The target was an EthD domain-containing protein from Sphingomonadaceae.

Target sequence: MYKVMAFLARKPGISREEFRAYYEGQHAPLVGRLAPKMSAYRRNFLNFDEPFKRDDDQIGFDVVTEMEFEDRAACERWFNAFRDPAVFEQVAEDEKKFLDPTRVMVCAVEVEQSQ

Starting nanobody (VHH) sequence: QVQLQESGGGLVQPGGSLRLSCAASGSVDNINSMGWYRQPPGKQREWVATIDKDGYTAYADSVKGRFAISRDNAKNTVYLQMNDLKPEDTAVYYCNANDDDDESWGQGTQVTVSS

All structures and binding outcomes here were predicted by computer, and none was measured in an assay.

Trial 1 applied D54→K/T57→A/D100→F to the starting nanobody, and the combination was predicted to improve binding. In CDR3, D100 had lacked a steady partner, whereas phenylalanine lay against target A28, P29 and R43. In CDR2, K54 traded a salt bridge with target R20 for contact between like charges, and position 57 stayed marginal. Binder N32, S33 and T50 gained hydrogen bonds, while Y37 lost its bond to the backbone of target G25. Covering a nonpolar patch with an aromatic ring was a plausible source of the gain, though no mutation was tested alone. This variant became the parent sequence.

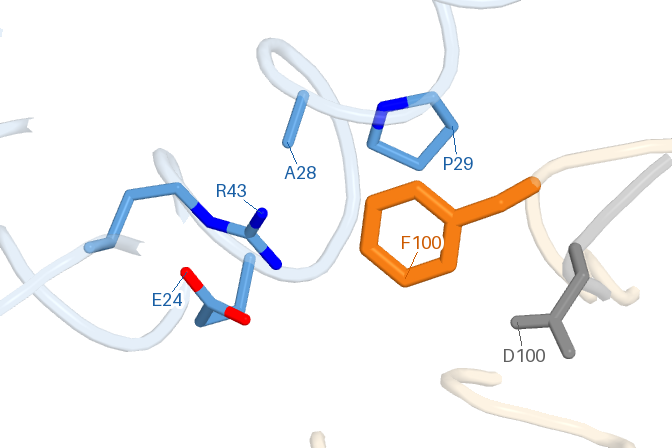
D100→F near target E24, A28, P29 and R43, with the old side chain in gray, the new one in orange and target residues in blue. Throughout, dashed lines are the polar contacts of just the one model drawn; the text goes by what most predictions agree on, which may be fewer bonds.

Trial 2, S33→K/K54→R/A57→P, was predicted to impair binding severely. The small CDR1 residue S33 had sat against target G25 and hydrogen-bonded to its backbone, but the variant could not be placed reliably on the target. Lysine may have been too long for so close an approach, or proline may have distorted CDR2.

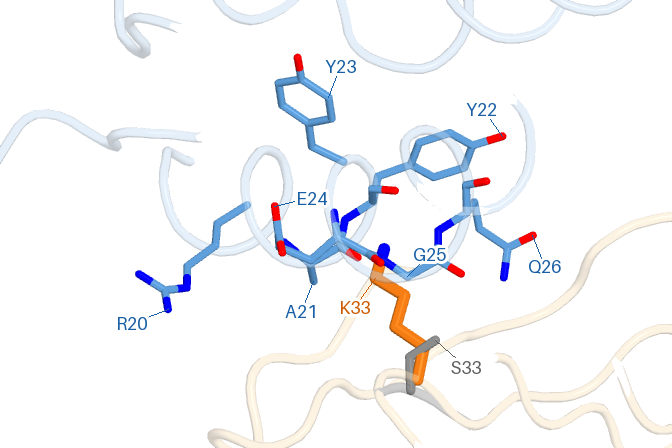
S33→K overlaid on the parent pose, near target E24, G25 and Q26.

The lone mutation in trial 3, A58→F, was predicted to destabilize the complex greatly. Binder A58 had rested against target E18 and Y22, and with phenylalanine there, no dependable binding mode emerged. A space that suited a methyl group probably had no room for a ring.

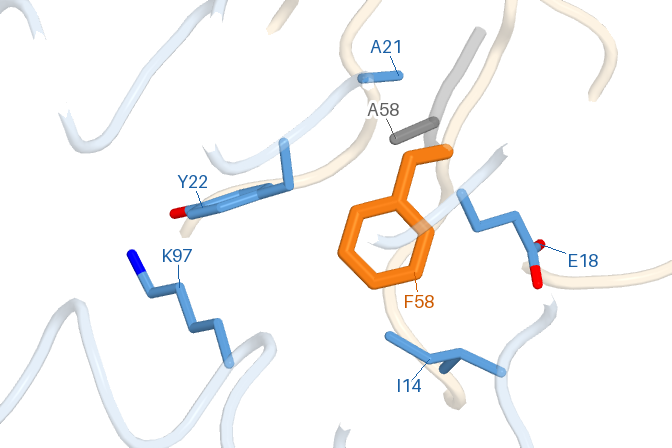
A58→F with target I14, E18, A21 and Y22.

In trial 4, S33→L/A57→R/N98→I was predicted to weaken binding sharply. Binder N98 had touched target P29 and hydrogen-bonded to target R33, while binder S33 had bonded to the G25 backbone. Hydrocarbon side chains could supply neither bond, which may explain the loss, although the variant's pose was too uncertain to check.

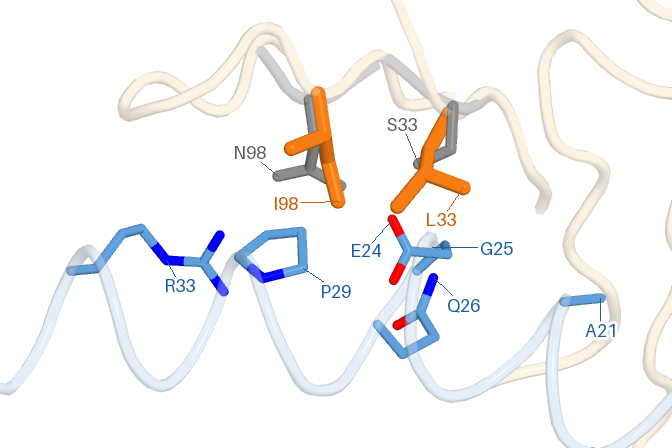
N98→I and S33→L overlaid on the parent pose, near target G25, Q26, P29 and R33.

Trial 5 combined K54→V/Y56→F/A58→P, all in CDR2, and was predicted to impair binding by a wide margin. In the parent sequence, Y56 had lain along target E17 and R20, K54 against R20, and A58 against E18 and Y22. No trustworthy contacts could be read for the replacements. Losing the tyrosine hydroxyl or constraining the backbone with proline could each have contributed.

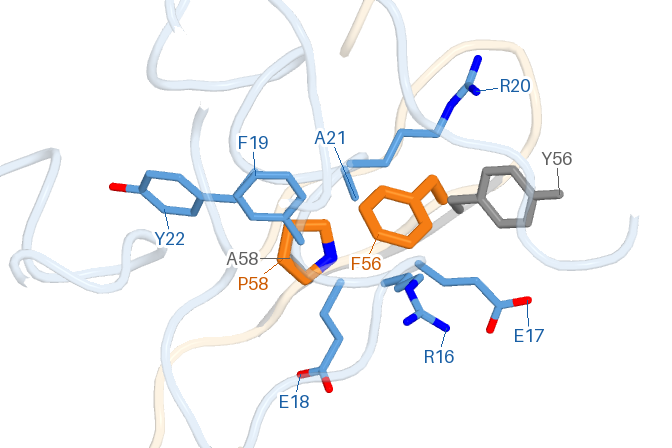
Y56→F and A58→P overlaid on the parent pose, near target E17, E18, R20 and Y22.

S33→P, alone in trial 6, was predicted to destabilize the complex heavily. The nanobody no longer had a well-defined position on the target. Proline removed the serine hydroxyl and the backbone NH and added a rigid ring, so it probably disrupted the close, hydrogen-bonded fit against target G25.

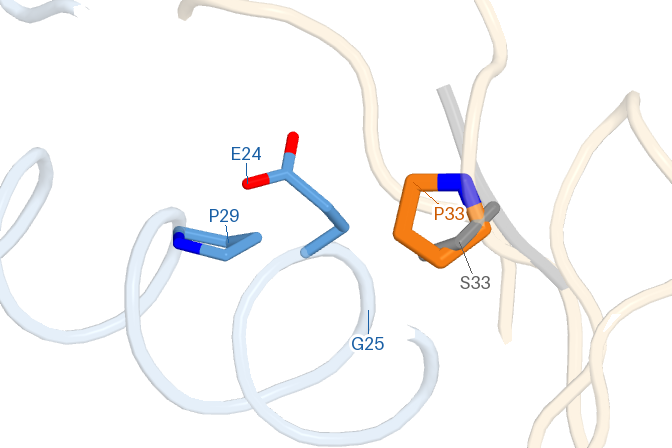
S33→P overlaid on the parent pose, near target E24, G25 and P29.

Trial 7 introduced D52→F, which was predicted to weaken binding. The aspartate's salt bridge with target R20 gave way to ring contacts with target A21, E24 and G25, and the nanobody shifted. Binder W47 slid from target Y22 and Q26 to E18 and A21, and binder S33 lost its hydrogen bond to G25. The ring seemed to make room for itself at the expense of its neighbors.

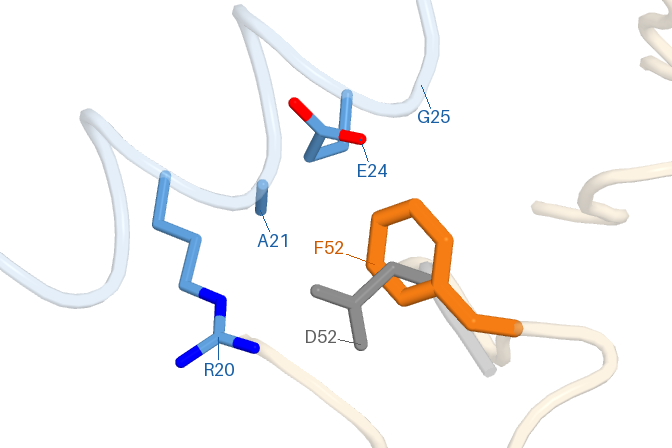
D52→F with target R20, A21, E24 and G25.

With S33→M/A58→S/F100→Y, trial 8 was predicted to impair binding drastically. The mutations lengthened the side chain facing target G25 and added hydroxyls at two packing sites, one by target E18 and Y22 and the other by A28, P29 and R43. Crowding or the cost of burying polar groups might have been responsible, but there was no credible pose to distinguish them.

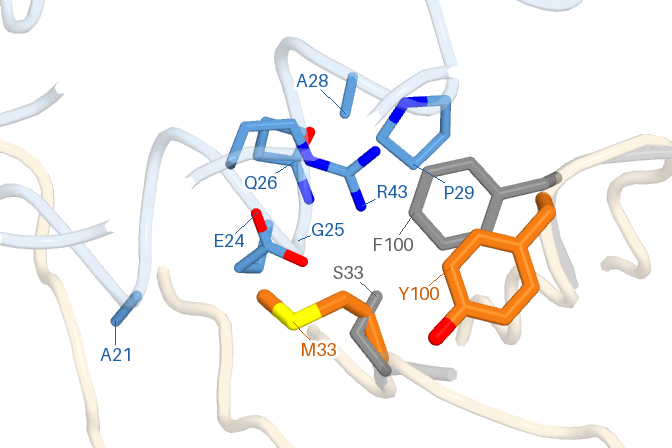
F100→Y and S33→M overlaid on the parent pose, near target G25, A28, P29 and R43.

Trial 9, D52→S/F100→I/E103→F, was predicted to weaken binding greatly. Binder D52 and E103 had formed salt bridges with target R20 and R33, respectively, and F100 had covered the patch around target P29. The new arrangement was unresolved. Removing both acids and the aromatic ring together may have stripped away too much support.

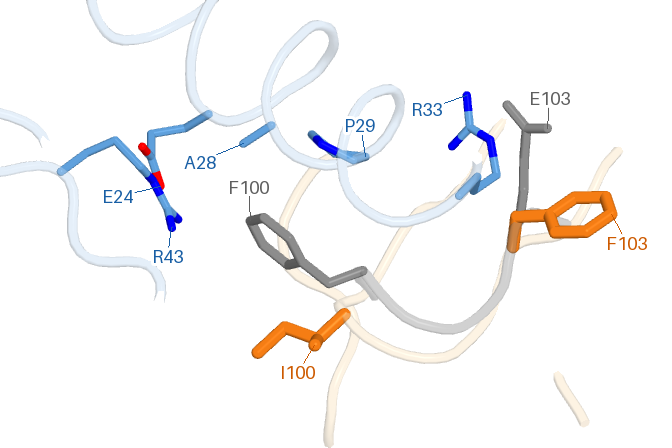
F100→I and E103→F overlaid on the parent pose, near target A28, P29, R33 and R43.

In trial 10, N32→K/A57→L/E103→Q was predicted to destabilize the complex severely. Binder N32 had hydrogen-bonded to the backbone of target E24, and A57 had only grazed the surface. Neutral glutamine could not preserve the salt bridge from E103 to target R33. Lost polar contacts were a reasonable suspect, although the variant gave no reliable structure.

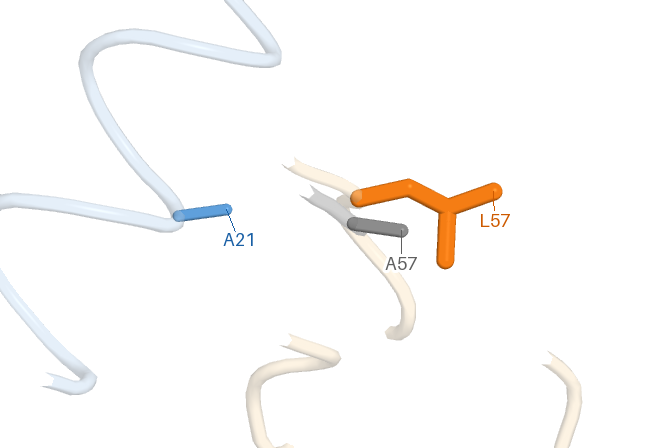
A57→L beside target A21.

Trial 11 brought N32→T/T50→N/Y56→S and was predicted to impair binding strongly. Binder T50 had nestled against target G25 and Q26, hydrogen-bonding to the latter, and N32 had reached the E24 backbone. Where the replacements sat remained unclear. They were all polar, but their shapes may not have suited the same bonds, and serine offered far less surface than tyrosine to target E17 and R20.

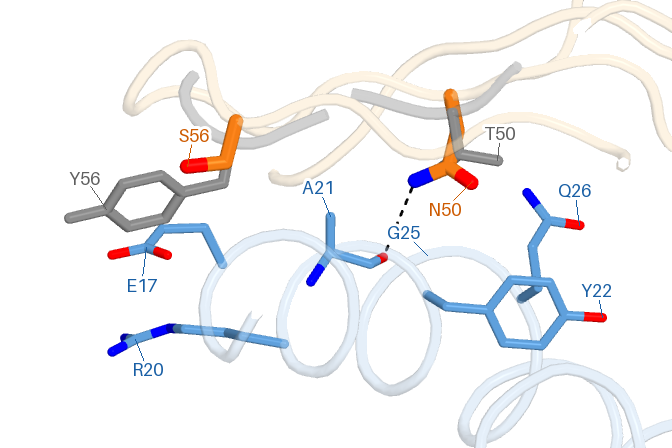
T50→N and Y56→S with target E17, R20, G25 and Q26.

S33→Q/D52→E/F100→G, in trial 12, was predicted to weaken binding substantially, leaving no convincing docked arrangement. Glutamate kept the charge that had paired with target R20, but with a longer reach. Glutamine added bulk beside target G25, and glycine removed the ring that had covered target A28 and P29. Any of these could have mattered.

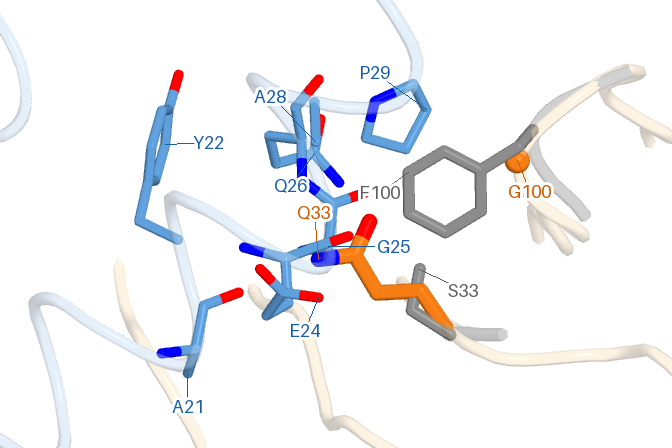
F100→G and S33→Q overlaid on the parent pose, near target G25, Q26, A28 and P29.

Trial 13 tested N32→K by itself, and it was predicted to impair binding. Asparagine had bonded to the backbone of target E24, whereas lysine found no lasting partner, despite the opposite charge on that glutamate. Binder F100 also lost contact with target P29 and R43, suggesting that this CDR1 position influenced how CDR3 settled.

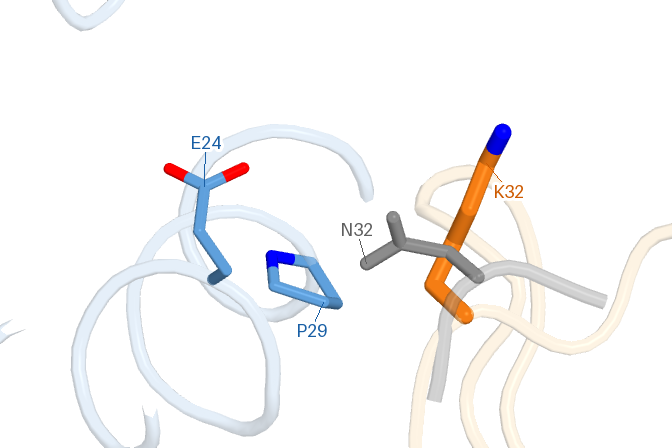
N32→K with target E24 and P29.

In trial 14, S33→E/T50→H/E103→R was predicted to destabilize the complex greatly. Larger residues replaced the compact pair facing target G25 and Q26, and a positive charge replaced the acid paired with target R33. Crowding and repulsion were both plausible, though the variant could not be positioned with any certainty.

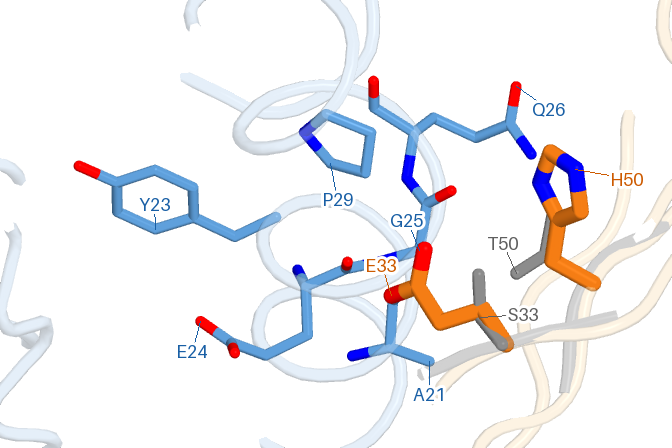
T50→H and S33→E overlaid on the parent pose, near target E24, G25 and Q26.

Trial 15 made the mutation D52→T, still on the parent sequence from trial 1, and was predicted to strengthen binding. Threonine gave up the salt bridge with target R20 and tucked against target A21 and E24. Binder Y56 gained contact with A21, and the backbones of binder D99 and F100 formed hydrogen bonds with target R33, while binder K54 stopped leaning on R20. Phenylalanine had removed the same salt bridge with the opposite outcome, so size was the likely difference: a small, branched side chain could fit without displacing its neighbors. This variant became the parent sequence.

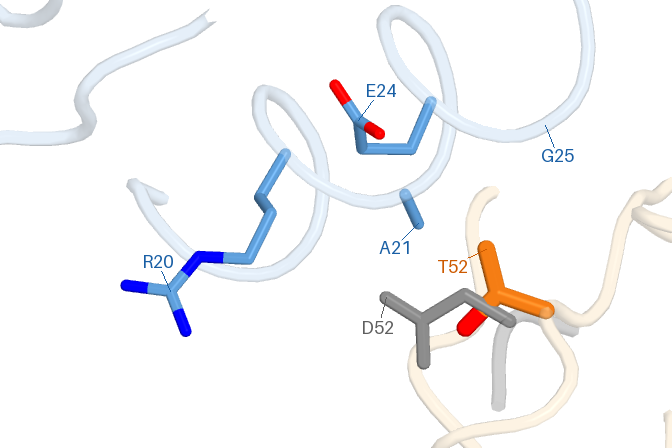
D52→T with target R20, A21, E24 and G25.

Trial 16, N32→E/S33→G/D102→E, was predicted to stabilize the complex. Both CDR1 positions lost their hydrogen bonds to the target backbone. Binder E32 rested on target P29, despite the nearby like charge of target E24, and binder G33 only brushed G25. Position 102 stayed at the fringe. Binder N98 gained hydrogen bonds to target Q26 and R33, while F100 lost its backbone bond to R33. Glycine may have given the loops room to settle against the helix, consistent with the poor showing of every variant with a larger residue than serine there, but its effect was not isolated. All three mutations were carried into the parent sequence.

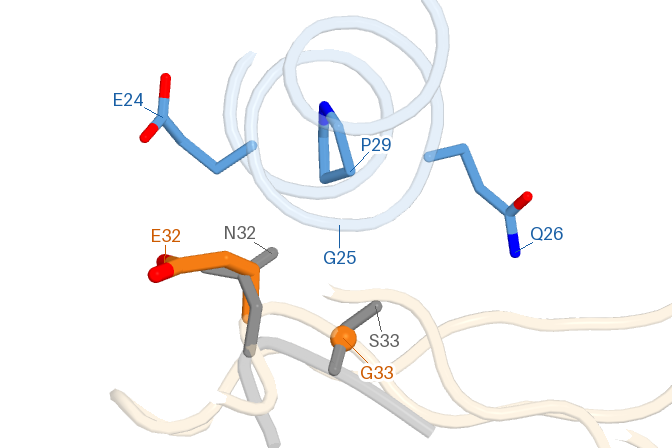
N32→E and S33→G with target E24, G25, Q26 and P29.

In trial 17, N98→A/F100→L/E103→P was predicted to weaken binding sharply. Alanine still touched target P29 but lost the hydrogen bonds to target Q26 and R33. Leucine merely skimmed the surface, where phenylalanine had pressed against target A28, P29 and Y41. Proline kept contact with R33, and binder E32 came away from P29. A new hydrogen bond from binder N96 to target Q26 apparently could not compensate for the looser CDR3 fit.

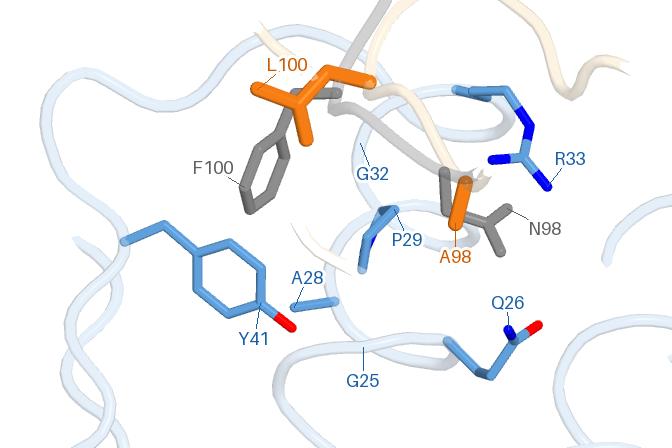
F100→L and N98→A with target Q26, A28, P29, R33 and Y41.

D99→N, in trial 18, was predicted to leave binding essentially unchanged. Either residue hydrogen-bonded to target R33 through its own backbone, which probably explained why the side chain's charge mattered so little. The parent sequence kept D99.

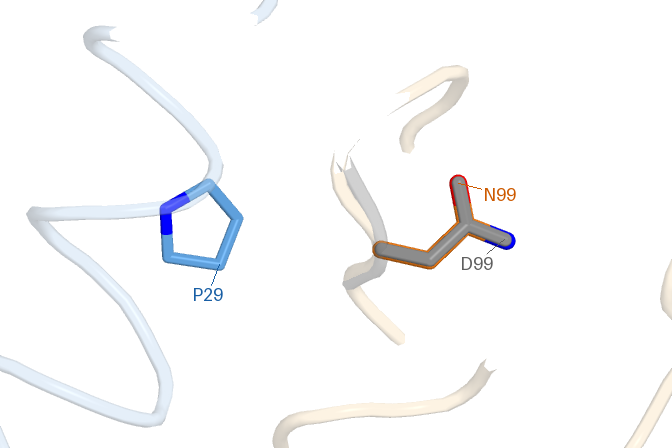
D99→N near target P29.

The best design overall came from trial 16. It carried N32→E/S33→G/D52→T/D54→K/T57→A/D100→F/D102→E, a set predicted to improve binding greatly over the starting nanobody, with a confidently modelled interface.

Final sequence: QVQLQESGGGLVQPGGSLRLSCAASGSVDNIEGMGWYRQPPGKQREWVATITKKGYAAYADSVKGRFAISRDNAKNTVYLQMNDLKPEDTAVYYCNANDFDEESWGQGTQVTVSS

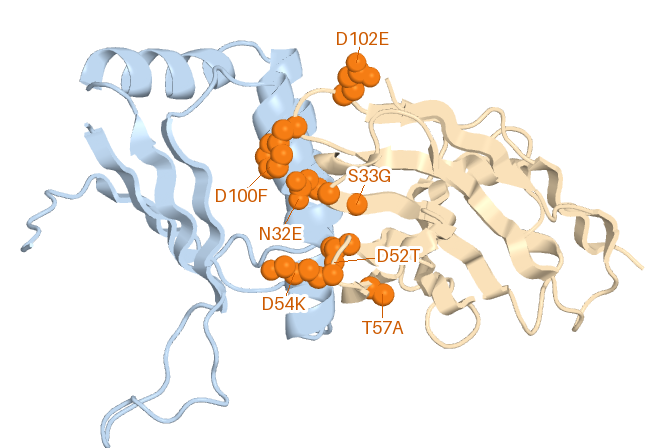
The whole final complex, with the target in pale blue, the binder in pale orange and side chains that differ from the start as orange spheres.

Overall, the predictions favored a binder that fitted closely along the target's helical stretch from E17 to R33. In CDR3, they favored phenylalanine at 100 over target A28, P29 and Y41, asparagine at 98 to hydrogen-bond with Q26 and R33, and glutamate at 103 beside R33, although these positions were only ever changed in combinations. Position 99 contributed through its backbone and accepted either aspartate or asparagine.

Opposite target A21 to Q26, the predictions favored small binder residues: glycine or serine at 33, threonine at 50 and 52, and alanine at 58. Around these, the best design kept binder Y37 hydrogen-bonded to target Q26, W47 against Y22, Y56 across E17, R20 and A21, and K64 in a salt bridge with E18.

The clearest things to avoid, each predicted to impair binding on its own, were phenylalanine at binder 52 or 58, proline at 33 and lysine at 32. Charge pairing alone was a poor guide, since the best design had given up its salt bridges to target R20 and placed an acid near target E24. Predicted binding seemed to depend more on a close, uncrowded fit, with an aromatic ring where the surface had room for it.